# Tuning a helical minibinder for a plasmid stabilization protein

The target was a plasmid stabilization protein from Bacillota: MKYLLRYTPEAARDMMDVWDGVYEASKDYDTADKYVDELRELIADKKQFPFSGVMVKYRGLFTGFYAVRYKKYFAFYRVRGNNIEVVRIIMAKRDFMKILFGDAED

The starting design was a minibinder of 77 residues: DELFDKAIKALDEAEAAGNTEFAKVLNRAGDLMAAALLQGDDESFQGARDYLQTPDFMEVARRYGLEDAAEKWMREN

The two are predicted to dock like this:
């Protein structure tokens, strides 16, 4: 069975932010394009191996999200039936739970 | 986060220099630290601390100036 991959609107915007950040650091369009292309390819590999991401846990309990890391970013996804839904792409920092689950607003 | 940020900078430098072996070590360290954050259990943190103390990682840490950040990360996590 082949899994279908889709990005939420938030994840698509997150990917554009990754491109912008890499461009600002490198000042090189090709570097930013390659970075995002490699990240997209890493995520697309999950169509073959949807459960190969790291299970995201909270207090030992599976949250329903998997993560894949590319350099300083996590791409968070979940598997719903035969769909892989990428929900966010955010920096690999301790506060990812707040962004992913909306725990703190201020 | 200091070690992670510095390791990413070192990874960029190793890749630009064509040093694939140093890049592999930096990526593995990043993966283990990331797994510790994502799963939050003692075993995952211990796995990351163990790798940061290997000769392979220590060599890379000396090359890119990561020793103090690695010690801080291990102390704090």
């Amino acid at each position: 069975m082949k899994y279908l991959l889709r990005y939420t609107p938030e994840a698509a915007r997150d990917m554009m932010d990754v491109w912008d950040g890499v461009y600002e650091a490198s000042k090189d369009y090709d570097t930013a394009d390659k970075y995002v292309d490699e990240l997209r390819e890493l995520i697309a590999d999950k169509k073959q191996f949807p459960f190969s991401g790291v299970m995201v846990k909270y207090r030992g309990l599976f949250t329903g999200f998997y993560a894949v890391r590319y350099k300083k970013y996590f791409a968070f996804y979940r598997v719903r039936g035969n769909n892989i839904e990428v929900v966010r792409i955010i920096m690999a920092k301790r506060d990812f739970m707040k962004i992913l689950f909306g725990d703190a607003e201020d | 986060d200091e070690l992670f940020d510095k390791a990413i900078k070192a990874l960029d430098e190793a890749e630009a220099a064509g040093n694939t072996e140093f890049a592999k070590v930096l990526n593995r360290a990043g993966d283990l630290m990331a797994a510790a954050l994502l799963q939050g259990d003692d075993e995952s943190f211990q796995g990351a601390r163990d790798y940061l103390q290997t000769p392979d990682f220590m060599e890379v840490a000396r090359r890119y100036g990561l020793e103090d950040a690695a010690e801080k990360w291990m102390r704090e996590n």

The site had a charged side and a hydrophobic side. From the binder's first helix, Asp12 and Glu15 formed salt bridges with the target's Lys71, while Phe4 and Ile8 rested against that basic region. From the second helix, Asn27 and Asp31 held the target's Arg69, Ala34 met its Phe74 and Gln39 met its Val54. Binder Leu38 sat in a hydrophobic patch formed by the target's Val54, Ala67, Phe74, Phe76 and Phe96.

Every structure here, like every gain, loss or tie, was computed rather than measured. Each variant was built on the running best and compared with it.

## The salt bridges and the third helix

The first variant put methionine in place of Glu15 and glutamate in place of Asp31, and the modelled interaction became far weaker. The original binder residues had paired with the target's Lys71 and Arg69, respectively, whereas the variant could not be placed reliably. Methionine removed a charge and glutamate lengthened an acidic side chain, so either could have been responsible.

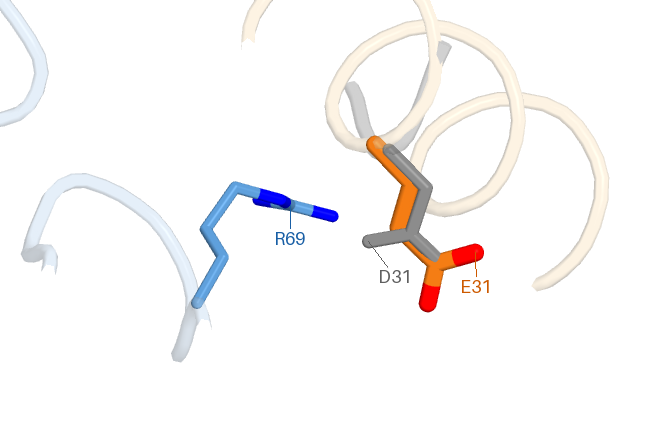
Glutamate (new, orange) in place of binder Asp31 (old, gray) beside target Arg69 (blue), with the variant laid onto the earlier pose. The close-ups each come from a single predicted structure, whose polar contacts are dashed; the text follows the consensus of the predictions, so the two can differ.

Phenylalanine in place of Leu52, in the binder's third helix, made the modelled interaction far stronger. Neither side chain kept steady contact with the target, so the contacts did not explain the gain. The larger ring may have improved the binder's own packing. This variant became the running best.

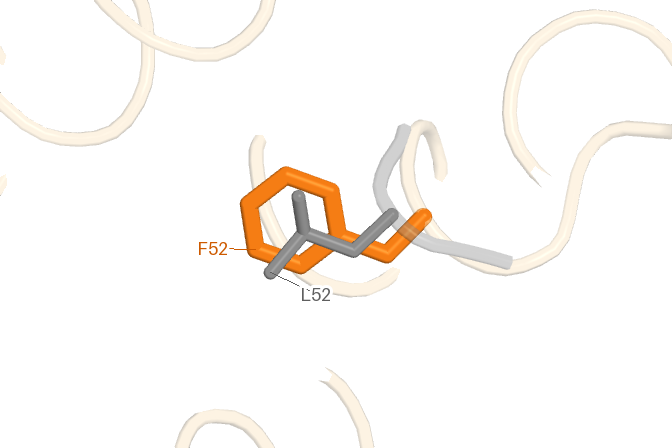
Phenylalanine in place of binder Leu52, with no target residue near enough to draw.

## The hydrophobic patch and the surface around Arg69

With isoleucine in place of Leu38, the modelled interaction weakened sharply. The binder's leucine had filled the hydrophobic patch while its backbone hydrogen-bonded to that of target Lys57. With isoleucine, no dependable binding position emerged. Isoleucine is just as large and greasy but branches closer to the backbone, which suggested that shape mattered here.

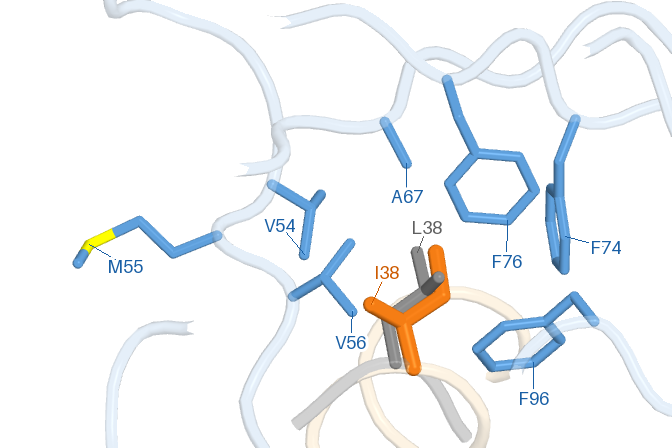
Isoleucine in place of binder Leu38, among target Val54, Ala67, Phe74, Phe76 and Phe96.

Aspartate in place of Ile8, together with tryptophan in place of Gly30, gave a much weaker modelled interaction. Binder Ile8 had leaned on target Lys71, and Gly30, in the second helix, had just grazed target Arg69. Once the first became charged and the second bulky, the binder's placement was uncertain.

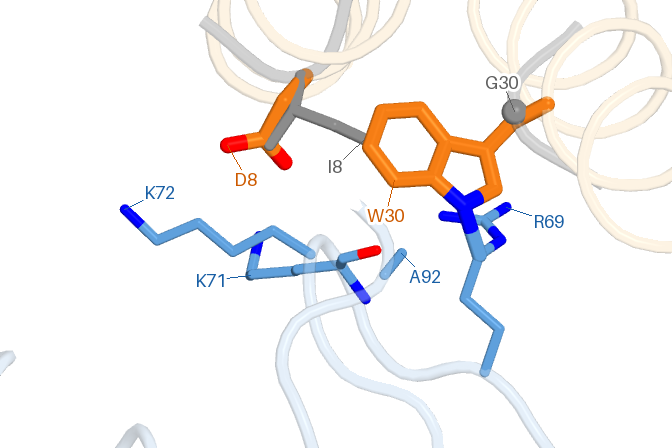
Aspartate and tryptophan in place of binder Ile8 and Gly30, near target Arg69, Lys71, Lys72 and Ala92.

Next came histidine in place of Asn27 and serine in place of Gly30, and the modelled interaction fell steeply. Binder Asn27 had hydrogen-bonded to target Arg69, partly through backbone atoms, but this variant had no trustworthy pose. Histidine may have missed that geometry, or even a small serine may have crowded the arginine.

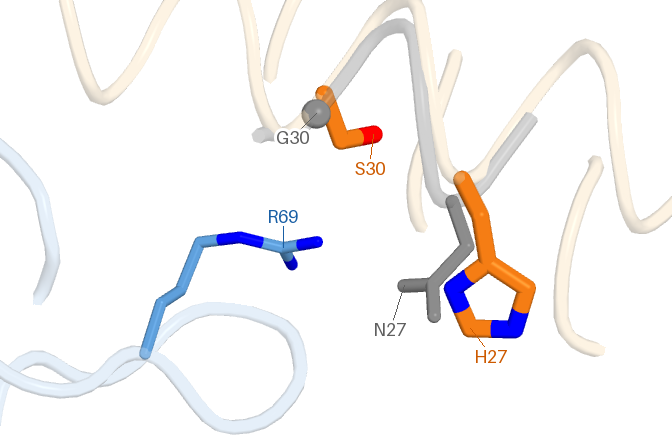
Histidine and serine in place of binder Asn27 and Gly30, beside target Arg69.

A variant with tyrosine in place of Gly30 and tryptophan in place of Leu38 had a far weaker modelled interaction. Large rings replaced both the glycine beside target Arg69 and the leucine in the hydrophobic patch, and no clear docking arrangement remained. Crowding was plausible at either spot.

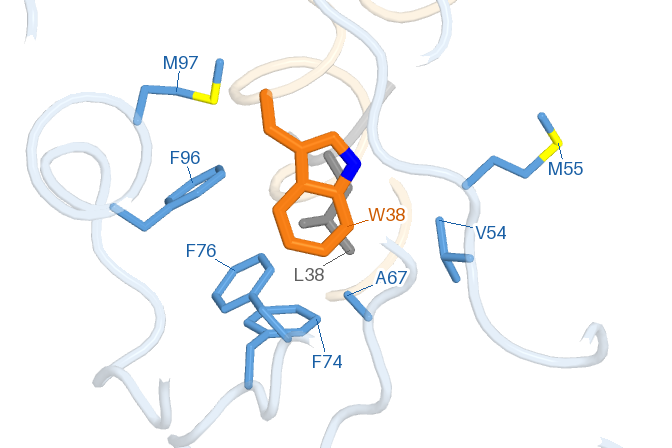
Tryptophan in place of binder Leu38, with target Val54, Phe74, Phe76, Phe96 and Met97.

Aspartate in place of Asn27 left the modelled interaction about as strong as before. Similar in shape to asparagine, it kept the backbone hydrogen bond with target Arg69 and exchanged the other hydrogen bonding for a salt bridge. Binder Leu11 also came against target Lys71. These contacts brought no net benefit, and the running best kept Asn27.

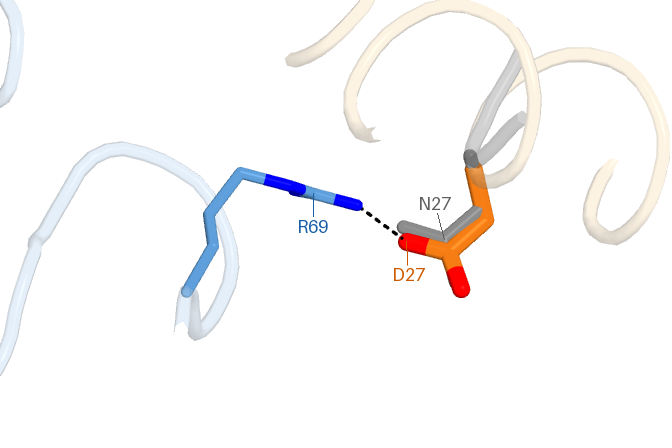
Aspartate in place of binder Asn27, beside target Arg69.

Putting proline in place of Asp31 greatly weakened the modelled interaction. It removed the acid that had paired with target Arg69, and the binder could no longer be positioned with confidence. Proline also lacks the backbone hydrogen that a helix uses for bonding, so it may have distorted the second helix.

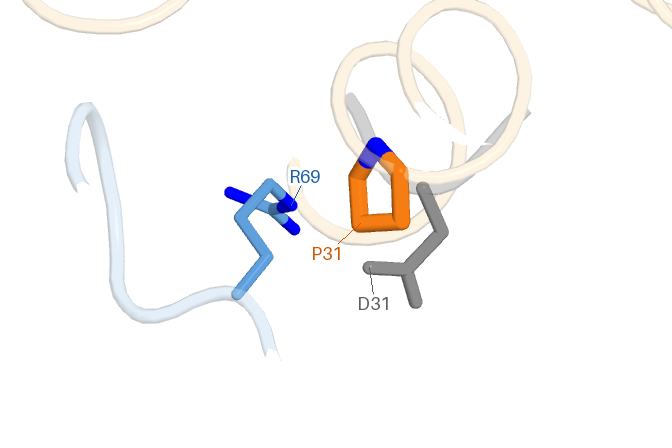
Proline in place of binder Asp31 near target Arg69, with the variant laid onto the earlier pose.

Glutamate in place of Asn27 and phenylalanine in place of Leu38 together made the modelled interaction much weaker. A longer side chain replaced the hydrogen-bonding partner of target Arg69, and a rigid ring replaced the leucine in the patch. The resulting pose was too uncertain to show which fitted poorly.

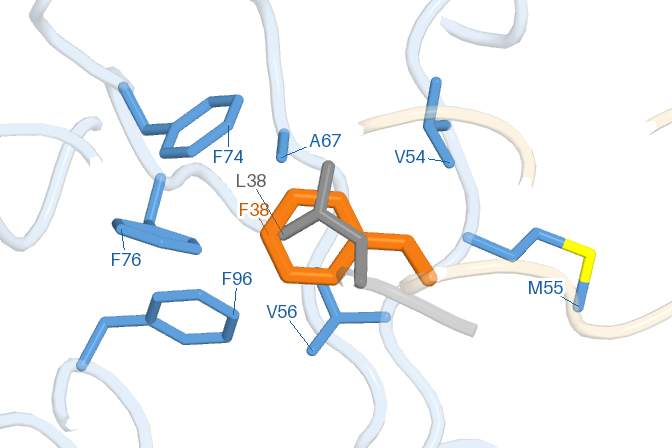
Phenylalanine in place of binder Leu38, among target Val54, Ala67, Phe74, Phe76 and Phe96.

## The rim of the patch and the contact with Lys71

With tryptophan in place of Leu37 and tyrosine in place of Gln39, the modelled interaction dropped a long way. In the running best, Leu37 had lain against the target's Phe74 and Phe96, while Gln39 touched its Val54 and hydrogen-bonded to the backbone of its Met55. The variant lacked a reliable pose, perhaps because this end of the second helix had become too bulky.

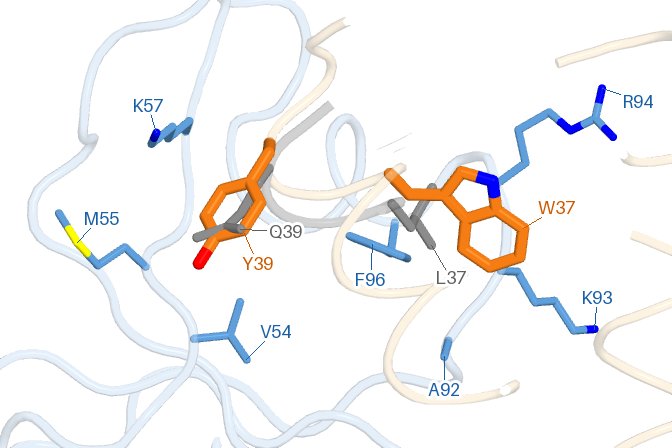
Tryptophan and tyrosine in place of binder Leu37 and Gln39, near target Val54, Met55, Lys57, Ala92 and Phe96.

Aspartate in place of Ile8, this time alone, left the modelled interaction far weaker. Where isoleucine had rested on target Lys71, aspartate only brushed Lys71 and Lys72, and binder Leu37 lost contact with target Phe74. An acid near lysines might seem attractive, but this position appeared to need nonpolar contact with lysine's hydrocarbon stem.

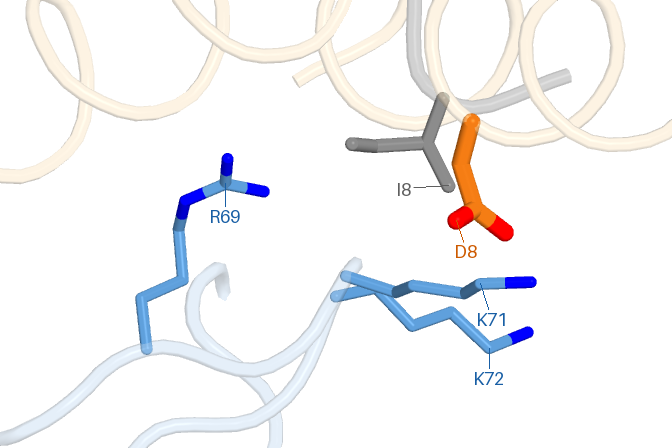
Aspartate in place of binder Ile8, near target Arg69, Lys71 and Lys72.

Alanine in place of Gln39 weakened the modelled interaction. The contact with target Val54 and the hydrogen bond to target Met55 gave way to glancing contacts with Met55 and Lys57. Binder Asp41 gained a salt bridge to that lysine, which apparently did not make up the loss.

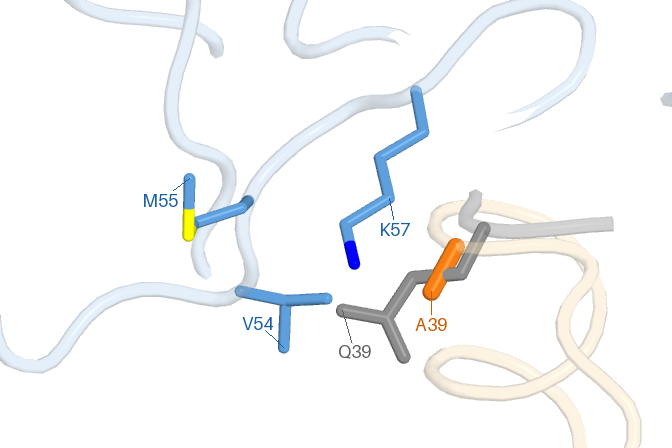
Alanine in place of binder Gln39, with target Val54, Met55 and Lys57.

When histidine stood in place of Ile8, the modelled interaction was much weaker. The ring still lay against target Lys71 and reached Lys72 too, so the contacts alone did not account for the result. As with aspartate, a more polar side chain may have been a poor stand-in for isoleucine.

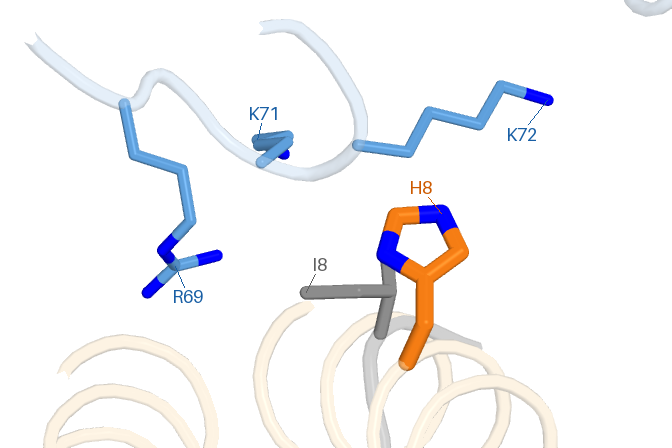
Histidine in place of binder Ile8, near target Arg69, Lys71 and Lys72.

Serine in place of Gln39, combined with lysine in place of Phe45, strengthened the modelled interaction. Serine gave up glutamine's contacts and only skimmed target Met55 and Lys57, while position 45, in the binder's third helix, had no lasting target contact before or after. Elsewhere, binder Ala35 met target Val54, and binder Asp41 settled against target Lys57 with a salt bridge. That bridge had also appeared with alanine at position 39, so it was unlikely to be the whole explanation. Neither substitution could be credited alone, and both entered the running best.

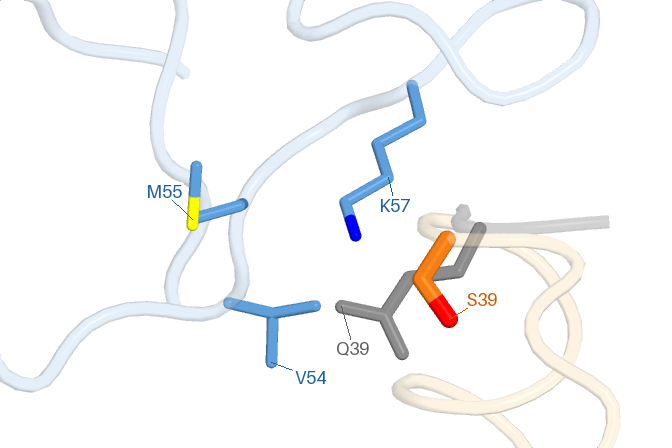
Serine in place of binder Gln39, with target Val54, Met55 and Lys57.

## From the basic residues to Phe74 and Phe96

Tyrosine in place of Gly30, as a single substitution, sharply weakened the modelled interaction. Glycine had made only faint contact with target Arg69, yet replacing it left the binder without a credible pose. Every variant that altered this glycine fared badly, consistent with a need for clearance, though only this one isolated the position.

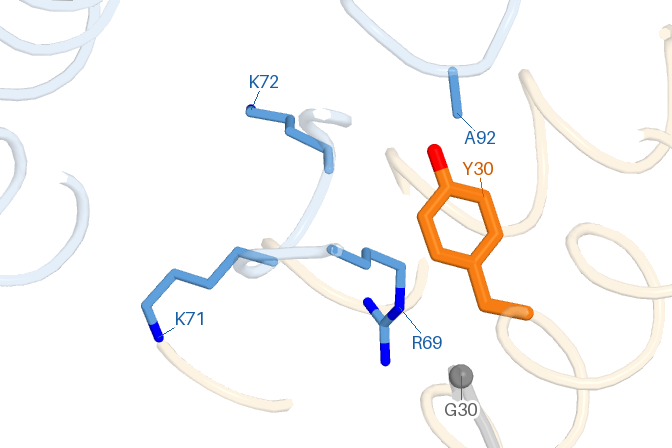
Tyrosine in place of binder Gly30, near target Arg69, Lys71, Lys72 and Ala92.

Arginine in place of Leu11 and tyrosine in place of Leu37 produced a far weaker modelled interaction. Leu11, in the binder's first helix, had rested on target Lys71, and arginine brought a like charge close to it. Tyrosine kept the contacts with target Phe74 and Phe96 and added a hydrogen bond to the backbone of target Arg94. However, the binder shifted, its Glu15 lost the salt bridge to Lys71, and its Asp41 no longer nestled against target Lys57. Charge repulsion was a plausible cause, but was not tested separately.

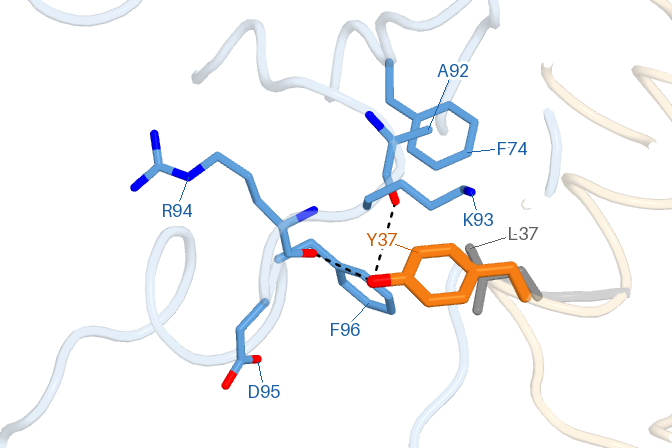
Tyrosine in place of binder Leu37, with target Phe74, Ala92, Arg94 and Phe96.

With glutamate in place of Gly30 and tyrosine in place of Leu38, the modelled interaction weakened greatly. The variant added a side chain beside target Arg69 and replaced the leucine in the hydrophobic patch with a larger, polar-tipped ring. Either might explain why no convincing pose was found.

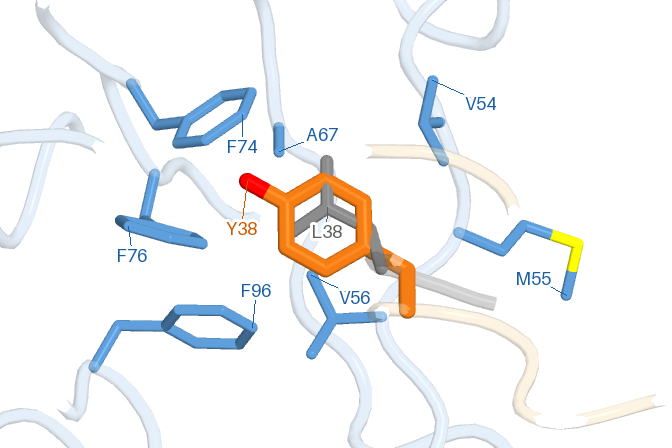
Tyrosine in place of binder Leu38, among target Val54, Ala67, Phe74, Phe76 and Phe96.

Arginine in place of Ala34 made the modelled interaction far weaker. The binder's small alanine had tucked against target Phe74, whereas arginine left the docking unresolved. A long, positive side chain probably found little room there, and may have been repelled by target Arg69.

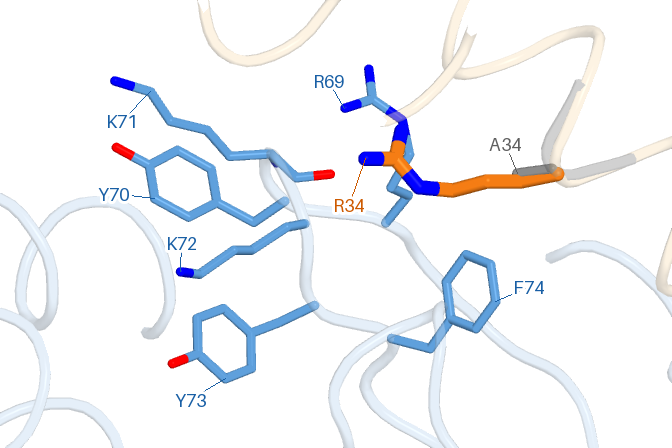
Arginine in place of binder Ala34 near target Arg69, Lys72 and Phe74, with the variant laid onto the earlier pose.

Lysine in place of Leu37 gave a stronger modelled interaction. It lost leucine's contact with target Phe74, kept the one with Phe96 and hydrogen-bonded to the backbone of target Ala92. Binder Ser39 also drew up against target Lys57. Lysine seemed to suit this rim by offering a nonpolar stem to the ring and a polar tip to the backbone, and it was carried forward.

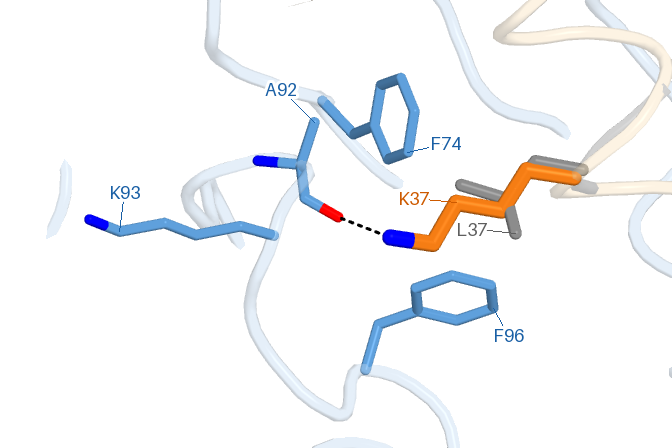
Lysine in place of binder Leu37, with target Phe74, Ala92, Lys93 and Phe96.

## The interface as a whole

The best design overall carried Lys37, Ser39, Lys45 and Phe52. Its interface was predicted with confidence, and its modelled interaction was far stronger than that of the starting design.

Its sequence was: DELFDKAIKALDEAEAAGNTEFAKVLNRAGDLMAAAKLSGDDESKQGARDYFQTPDFMEVARRYGLEDAAEKWMREN

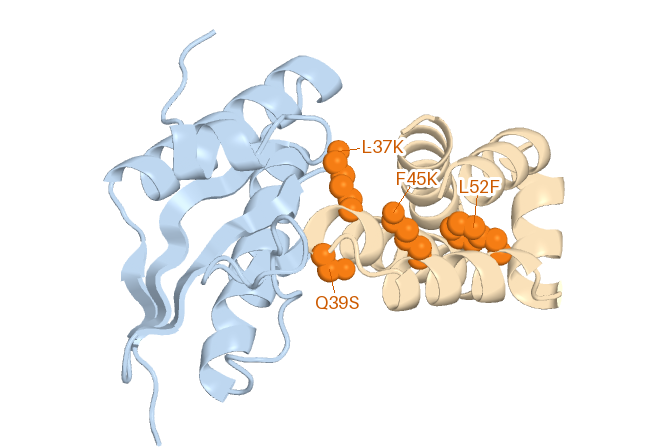
The final complex, with the target pale blue, the binder pale orange and the side chains that differ from the start as orange spheres.

The predictions favored a binder anchored by leucine at position 38 in the target's hydrophobic patch. Even isoleucine was a poor replacement, and aromatic residues, tried only alongside other substitutions, also fared badly. Around target Arg69, they favored aspartate at binder position 31, asparagine or aspartate at 27, and very small residues between and beyond: glycine at 30 and alanine at 34. Target Lys71 was best served by the binder's nonpolar Ile8 and Leu11, with Asp12 and Glu15 supplying opposite charge. Binder Phe4 stayed in contact nearby, though neither it nor Asp12 was varied.

The predicted gains came at the rim and away from the target: lysine at binder position 37, serine at 39 together with lysine at 45, and phenylalanine at 52. The same predictions argued against bulk at 30, arginine at 34, proline at 31, polar residues at 8 and, more tentatively, a positive charge at 11.